# Mutating a minibinder against a putative Se/S carrier protein from Mahella

The target, a putative Se/S carrier protein-like domain-containing protein from Mahella (possibly a single domain): MMDRVVVVRSRQQAFALENYLFSRGIKAAIASTPVGLGKGCSLSLWFYAKDTSLVASAIKALGIEIIGIYQKDNLNRWFKVSY

The starting 94-residue minibinder: MSDEELDRRLFDSEDPDERAEYLEEFVRRGEFVESSLFILLGALRRAKVSKEFRKEVFRVLYKNGSPEQQADIFNYAILAPSLREAVIEVAAEQ

Predicted complex (target, then binder):
């Protein structure tokens, strides 16, 4: 289950990030930003928590400035995570 | 099979024949729900299918997409070498 989300500042950032991750064989999905977050672009990049360091490296390699990375807890609430 | 189940199988599948089969199902339906758009685009990008089939998928997506969705389709597909030529040709048909 994809339980982490990159909240981006534009749709194009999400597209570029997904494209970069695809070329590295890392599974990711573009989908609606969780309603509970209410920030950033309406589209976000969803990924598996195990891939966080790889996703963080991609963000740095692309030189994009994101809002943050968030994870859902056991109570279905989102919280910002360090990357 | 529900749209969510089809989306999940399409995203998770590593079998090119199965992936193509699911894409053919979406083309046959002739429409999509908003939440499926990027799953369909990603699956189409990963599929080993002809340019003509990719164009058929894009025609369905453009026919059913809002202006915002049409822009998303183009801006996503132009980044992917396997999709670029097909989406440019379909966009020119519009």
């Amino acid at each position: 289950m994809m339980d982490r989300v990159v909240v981006v500042r534009s749709r194009q950032q999400a597209f570029a990030l997904e494209n970069y991750l695809f070329s590295r064989g890392i599974k990711a999905a573009i989908a609606s930003t969780p309603v509970g977050l209410g920030k950033g672009c309406s589209l976000s990049l969803w990924f598996y928590a195990k891939d966080t360091s790889l996703v963080a490296s991609a963000i740095k390699a692309l030189g994009i400035e994101i809002i943050g990375i968030y994870q859902k807890d056991n109570l279905n609430r989102w919280f910002k995570v360090s990357y | 099979m529900s749209d969510e189940e089809l989306d999940r199988r399409l995203f998770d599948s590593e079998d090119p024949d199965e992936r193509a089969e699911y894409l053919e199902e979406f083309v046959r339906r002739g429409e999509f729900v908003e939440s499926s758009l990027f799953i369909l685009l990603g699956a189409l990008r990963r599929a080993k299918v002809s340019k003509e089939f990719r164009k058929e998928v894009f025609r369905v997506l453009y026919k059913n997409g809002s202006p915002e969705q049409q822009a998303d389709i183009f801006n996503y597909a132009i980044l992917a070498p396997s999709l670029r030529e097909a989406v440019i040709e379909v966009a020119a048909e519009q």

The site combined a helical face of the target (Arg11, Phe15, Glu18, Asn19, Phe22) with strand residues Ala29, Ile30 and Leu43 and loop residues Met2 and Lys27. Binder helices 3 and 5 covered the helical face, while helix 1 reached the loops.

All structures and effects here were computed, and none was confirmed experimentally. Below, residues belong to the binder unless assigned to the target.

## Variant 1

Mutating phenylalanine 11 to valine and leucine 79 to tyrosine greatly reduced predicted binding. Phe11, in helix 1, had rested against target Met2, Lys27 and Ala29, and Leu79, in helix 5, against target Phe15 and Asn19. No reliable complex emerged; valine may have been too short, or tyrosine too bulky.

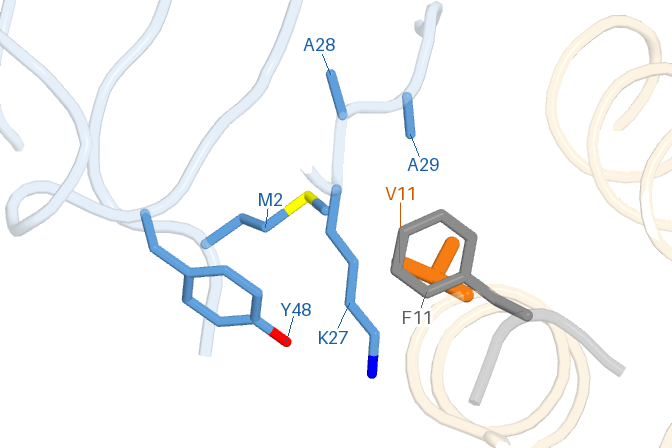
Phenylalanine 11 (gray) to valine (orange), with target Met2, Lys27 and Ala29 (blue). Only one of the repeated predictions is pictured each time, with dashes for its possible hydrogen bonds; the text counts only contacts that most of the models share.

## Variant 2

Predicted affinity decreased sharply with phenylalanine 38 to histidine and alanine 80 to glutamine. Phe38, in helix 3, had covered target Phe15, Ile30 and Leu43, whereas loop residue Ala80 only grazed target Asn19. Polar histidine probably suited that hydrophobic patch poorly, though the binder's placement was uncertain.

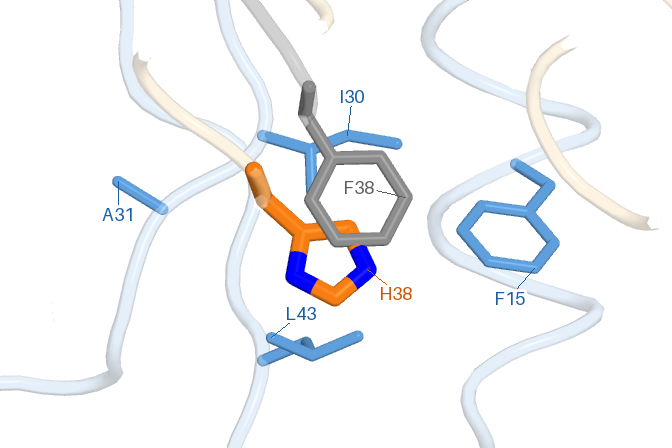
Phenylalanine 38 to histidine, with target Phe15, Ile30 and Leu43.

## Variant 3

Arginine 45 to isoleucine with leucine 79 to glutamine was predicted to be very harmful. From helix 3, Arg45 had formed a salt bridge to target Glu18, hydrogen-bonded to target Asn19 and leaned on target Phe22. Isoleucine can make neither polar interaction, which may partly explain why no dependable pose was found.

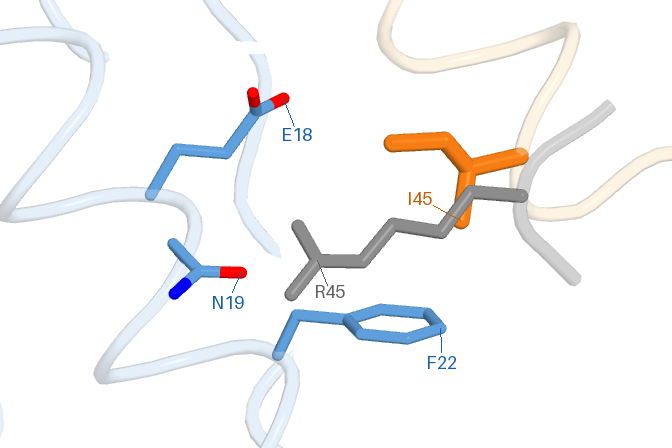
Arginine 45 to isoleucine, with target Glu18, Asn19 and Phe22.

## Variant 4

Together, aspartate 17 to alanine, glutamate 31 to arginine and serine 35 to arginine strongly reduced predicted binding. These positions (helix 2, a loop and helix 3) had made no stable target contact and the new pose was unreliable, so contacts offered no explanation.

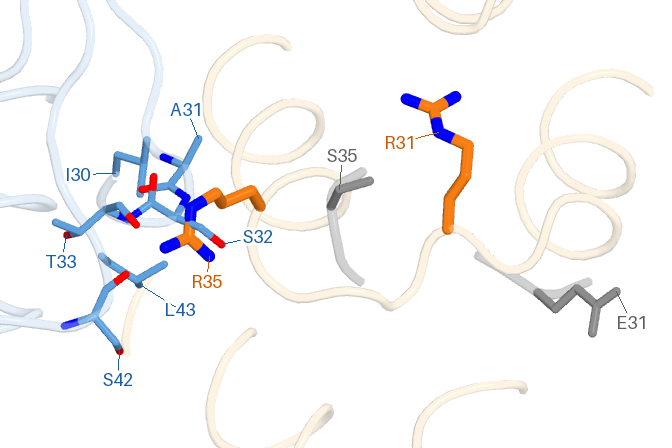
Serine 35 and glutamate 31 to arginine, overlaid on the parent pose near target Ile30, Ser32 and Leu43.

## Variant 5

Aspartate 12 to tyrosine with phenylalanine 38 to leucine was expected to reduce affinity substantially. Leu38 still reached target Ile30 and Leu43 but missed target Phe15. In helix 1, Asp12 had brushed target Lys27; Tyr12 met target Met1 instead, and Phe11 lost target Lys27. Either loss of packing could have mattered.

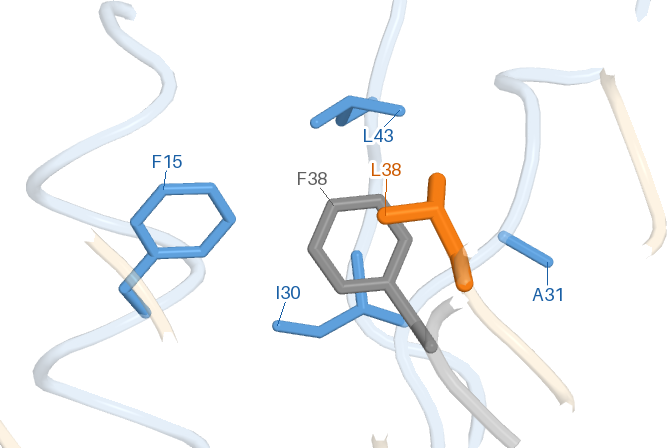
Phenylalanine 38 to leucine, with target Phe15, Ile30 and Leu43.

## Variant 6

With arginine 45 to leucine and leucine 79 to glycine, predicted affinity decreased steeply. The binder could not be placed confidently. Leucine cannot pair with target Glu18, while glycine offers target Phe15 no side chain and may have loosened helix 5.

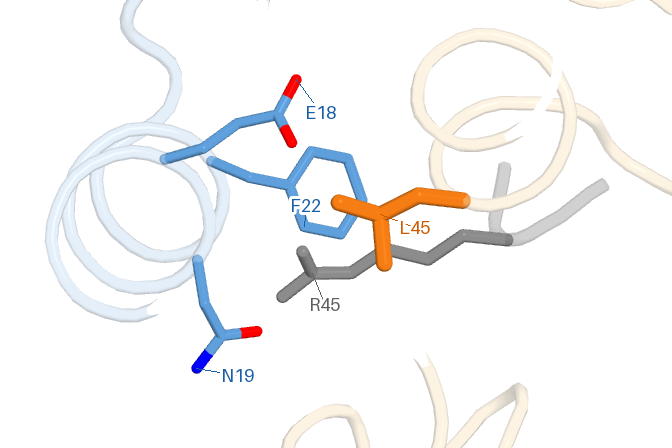
Arginine 45 to leucine, with target Glu18, Asn19 and Phe22.

## Variant 7

Arginine 46 to tyrosine, glutamate 68 to arginine and tyrosine 76 to phenylalanine improved predicted binding, and all entered the parent sequence. In helix 3, Tyr46 lay against target Phe22 as arginine had. In helix 5, Phe76 kept the ring's contacts with target Phe15, Glu18 and Ile30 but gave up the hydrogen bond to that glutamate.

Also in helix 5, Glu68 had formed a salt bridge with target Arg11, and Arg68 now lay against it despite the like charge. Arg45 stopped packing against target Asn19. These contacts did not readily explain the gain. Perhaps a partly buried hydroxyl at 76 had cost more than its hydrogen bond returned, but no mutation was tested alone.

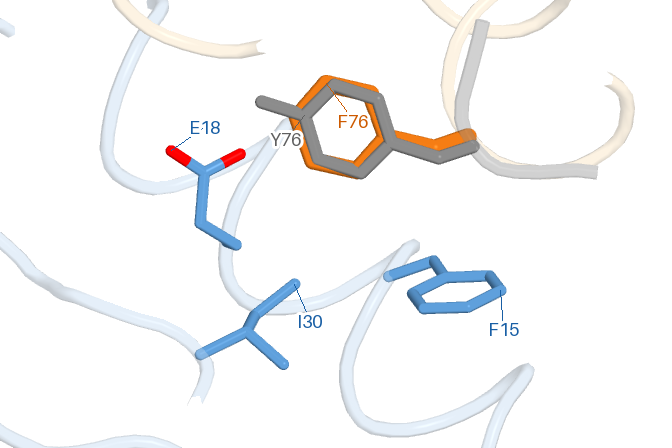
Tyrosine 76 to phenylalanine, with target Phe15, Glu18 and Ile30.

## Variant 8

Phenylalanine 11 to tyrosine plus leucine 79 to glutamate was predicted to be highly harmful. In the new parent sequence, Phe11 touched target Met2, Lys27, Ala28 and Ala29, with a backbone hydrogen bond to that lysine, and Leu79 touched target Phe15. Added polarity at either spot may explain the lack of a credible pose.

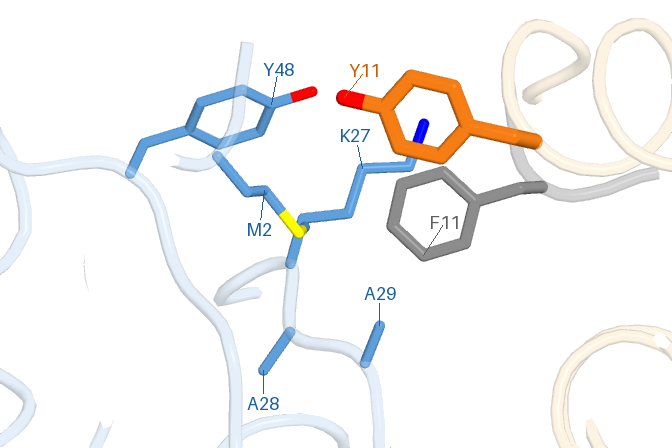
Phenylalanine 11 to tyrosine, overlaid on the parent pose near target Met2 and Lys27.

## Variant 9

Predicted binding was much reduced by phenylalanine 11 to valine and phenylalanine 38 to tryptophan. The complex was poorly defined. Both positions stayed hydrophobic, which pointed to shape: too little reach toward target Met2, or too much bulk against target Ile30 and Leu43.

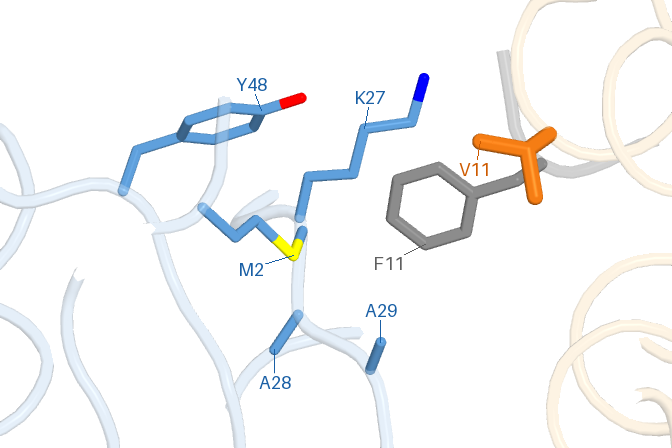
Phenylalanine 11 to valine, overlaid on the parent pose near target Met2 and Lys27.

## Variant 10

Phenylalanine 11 to glutamate, arginine 45 to lysine and leucine 79 to phenylalanine caused a large decrease in predicted affinity. No trustworthy pose remained. Glutamate put charge where a ring had packed, and lysine, though positive, may not have matched arginine's fit across target Glu18 and Phe22.

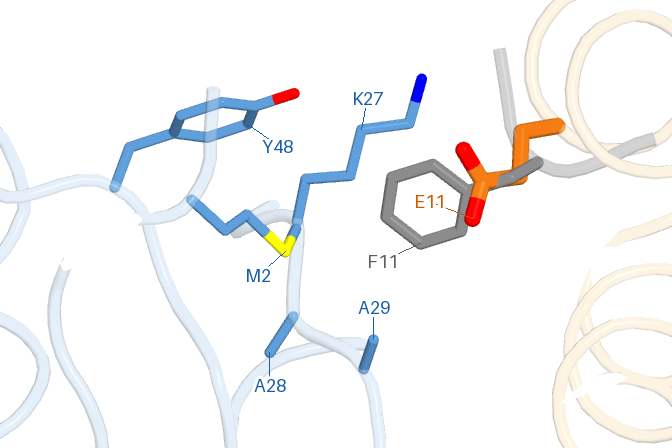
Phenylalanine 11 to glutamate, overlaid on the parent pose near target Met2 and Lys27.

## Variant 11

Changing arginine 45 to methionine and leucine 79 to asparagine was expected to reduce affinity greatly. Methionine lacks the charge to pair with target Glu18, and asparagine is a polar partner for target Phe15. Either could account for the unresolved pose.

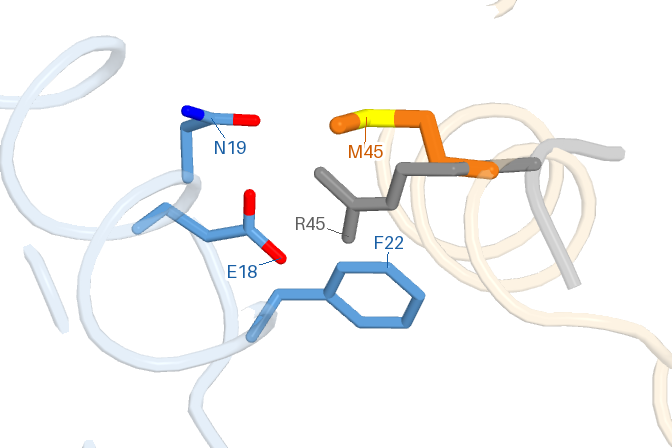
Arginine 45 to methionine, overlaid on the parent pose near target Glu18 and Phe22.

## Variant 12

Phenylalanine 11 to tyrosine with phenylalanine 76 to aspartate severely reduced predicted binding. No convincing complex formed. Aspartate removed the ring adjoining target Phe15 and Ile30 and would probably have repelled target Glu18.

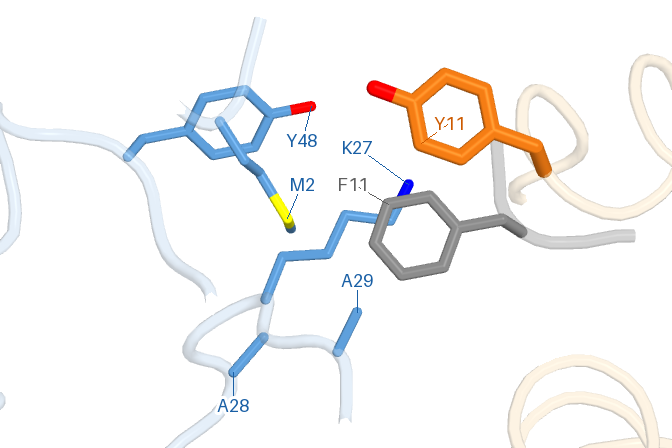
Phenylalanine 11 to tyrosine, overlaid on the parent pose near target Met2 and Lys27.

## Variant 13

Phenylalanine 11 to leucine, arginine 68 to lysine and leucine 79 to tyrosine were jointly predicted to be very harmful. Lysine retained the positive charge that had faced target Arg11, so altered packing at 11 or 79 seemed likelier to blame, although the pose was too uncertain to tell.

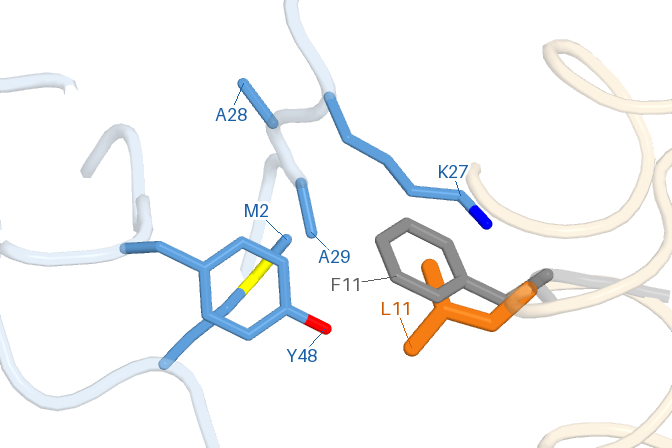
Phenylalanine 11 to leucine, overlaid on the parent pose near target Met2 and Lys27.

## Variant 14

Predicted affinity decreased sharply with aspartate 12 to glutamate and phenylalanine 76 to tyrosine. Asp12 had made a backbone hydrogen bond to target Lys27, and tyrosine restored a hydroxyl to the ring beside target Glu18. The starting design had accommodated Tyr76, so these contacts hardly explained the loss of a reliable pose.

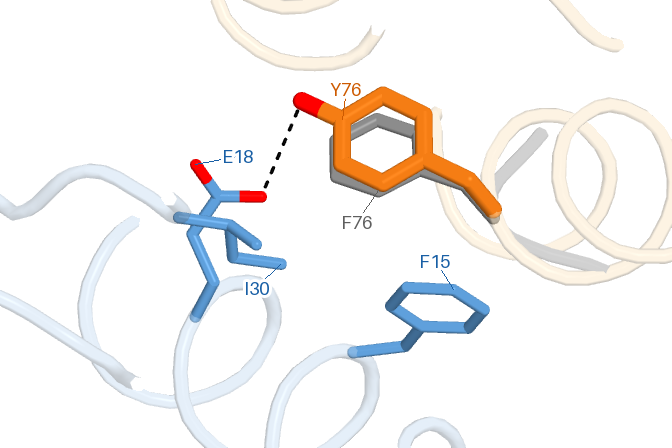
Phenylalanine 76 to tyrosine, with target Phe15, Glu18 and Ile30.

## Variant 15

Phenylalanine 38 to tyrosine and alanine 80 to serine greatly reduced predicted binding. Tyr38 kept target Phe15, Ile30 and Leu43 as neighbours and Ser80 still skimmed target Asn19, though Phe11 lost target Ala28. With so little rearranged, the cost may have come from a hydroxyl on the hydrophobic patch.

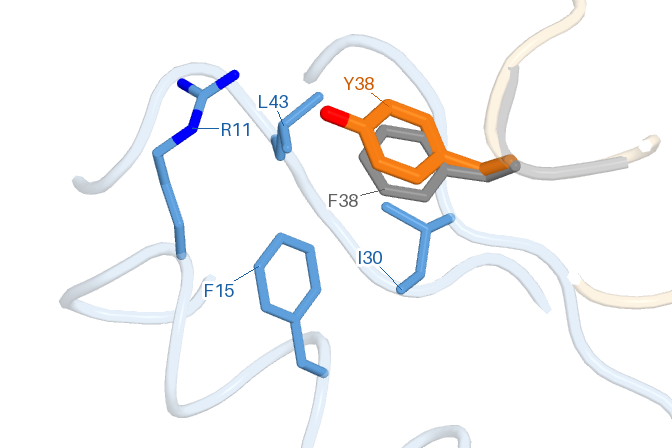
Phenylalanine 38 to tyrosine, with target Arg11, Phe15, Ile30 and Leu43.

## Variant 16

Mutating both phenylalanine 76 and leucine 79 to tyrosine was expected to reduce affinity substantially. Both had pressed on target Phe15 from adjacent helical turns. The larger, more polar side chains may have crowded it, and the binder found no clear placement.

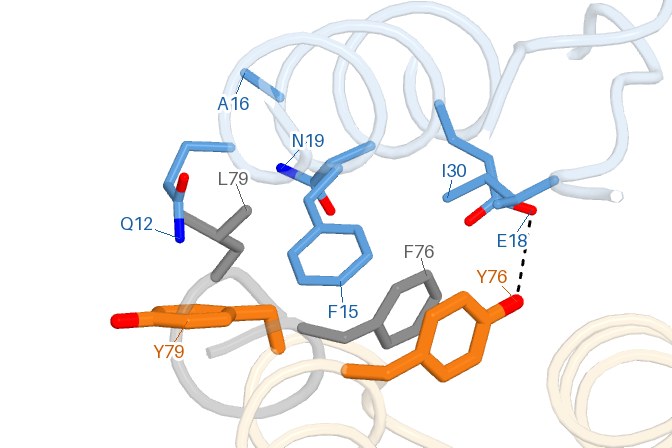
Phenylalanine 76 and leucine 79 to tyrosine, with target Phe15, Glu18 and Asn19.

## Variant 17

Predicted affinity increased with aspartate 12 to glutamate and tyrosine 46 to arginine, and both joined the parent sequence. The restored Arg46 still lay against target Phe22. Glu12 only grazed target Lys27, the backbone hydrogen bonds from positions 11 and 12 to that lysine disappeared, and Phe11 lost target Ala28.

The contacts left this gain unexplained. Glu12 was acceptable here, however, hinting that variant 14 had suffered from Tyr76 or from its particular combination of residues.

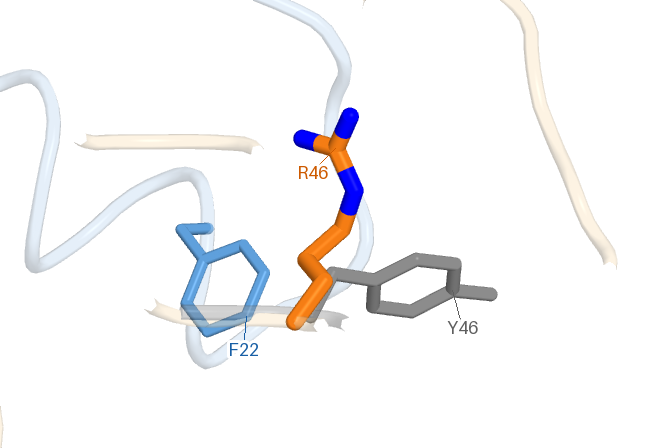
Tyrosine 46 to arginine, with target Phe22.

## Variant 18

Phenylalanine 11 to tyrosine, phenylalanine 76 to tyrosine and leucine 79 to phenylalanine strongly reduced predicted binding. Phe11 had contacted target Met2 and Lys27, while Phe76 and Leu79 shared target Phe15. Extra hydroxyls or bulk may have spoiled that fit, but no dependable pose showed which.

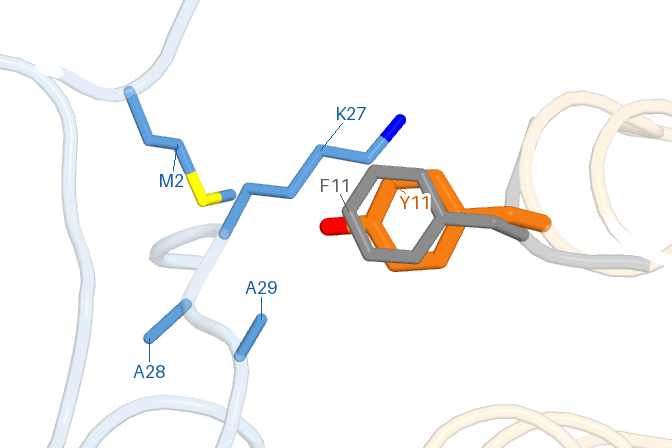
Phenylalanine 11 to tyrosine, overlaid on the parent pose near target Met2 and Lys27.

## The final design and what the target wants

The best design was variant 17: MSDEELDRRLFESEDPDERAEYLEEFVRRGEFVESSLFILLGALRRAKVSKEFRKEVFRVLYKNGSPRQQADIFNFAILAPSLREAVIEVAAEQ

It differed from the start by aspartate 12 to glutamate, glutamate 68 to arginine and tyrosine 76 to phenylalanine. Predicted binding was greatly improved, with a confidently modelled interface.

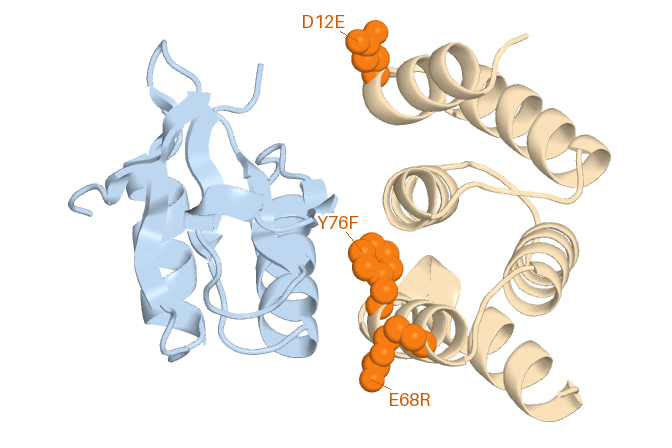
The final complex, with the target pale blue, the binder pale orange and side chains differing from the start as orange spheres.

The predictions favored close hydrophobic packing around target Phe15: phenylalanine at 38 and 76, both also reaching target Ile30, and leucine at 79. Phenylalanine was retained at 11, against target Met2 and Lys27. Around this core they favored Arg45 paired with target Glu18, Arg46 on target Phe22, and Arg68 beside target Arg11. Asp72, salt-bridged to target Arg11, and Asn75 also lined target Phe15 but were never varied.

The predictions argued against resizing the hydrophobic residues, adding hydroxyls or charge to them, or replacing Arg45. Because mutations always came in groups, each single-position preference remains an inference.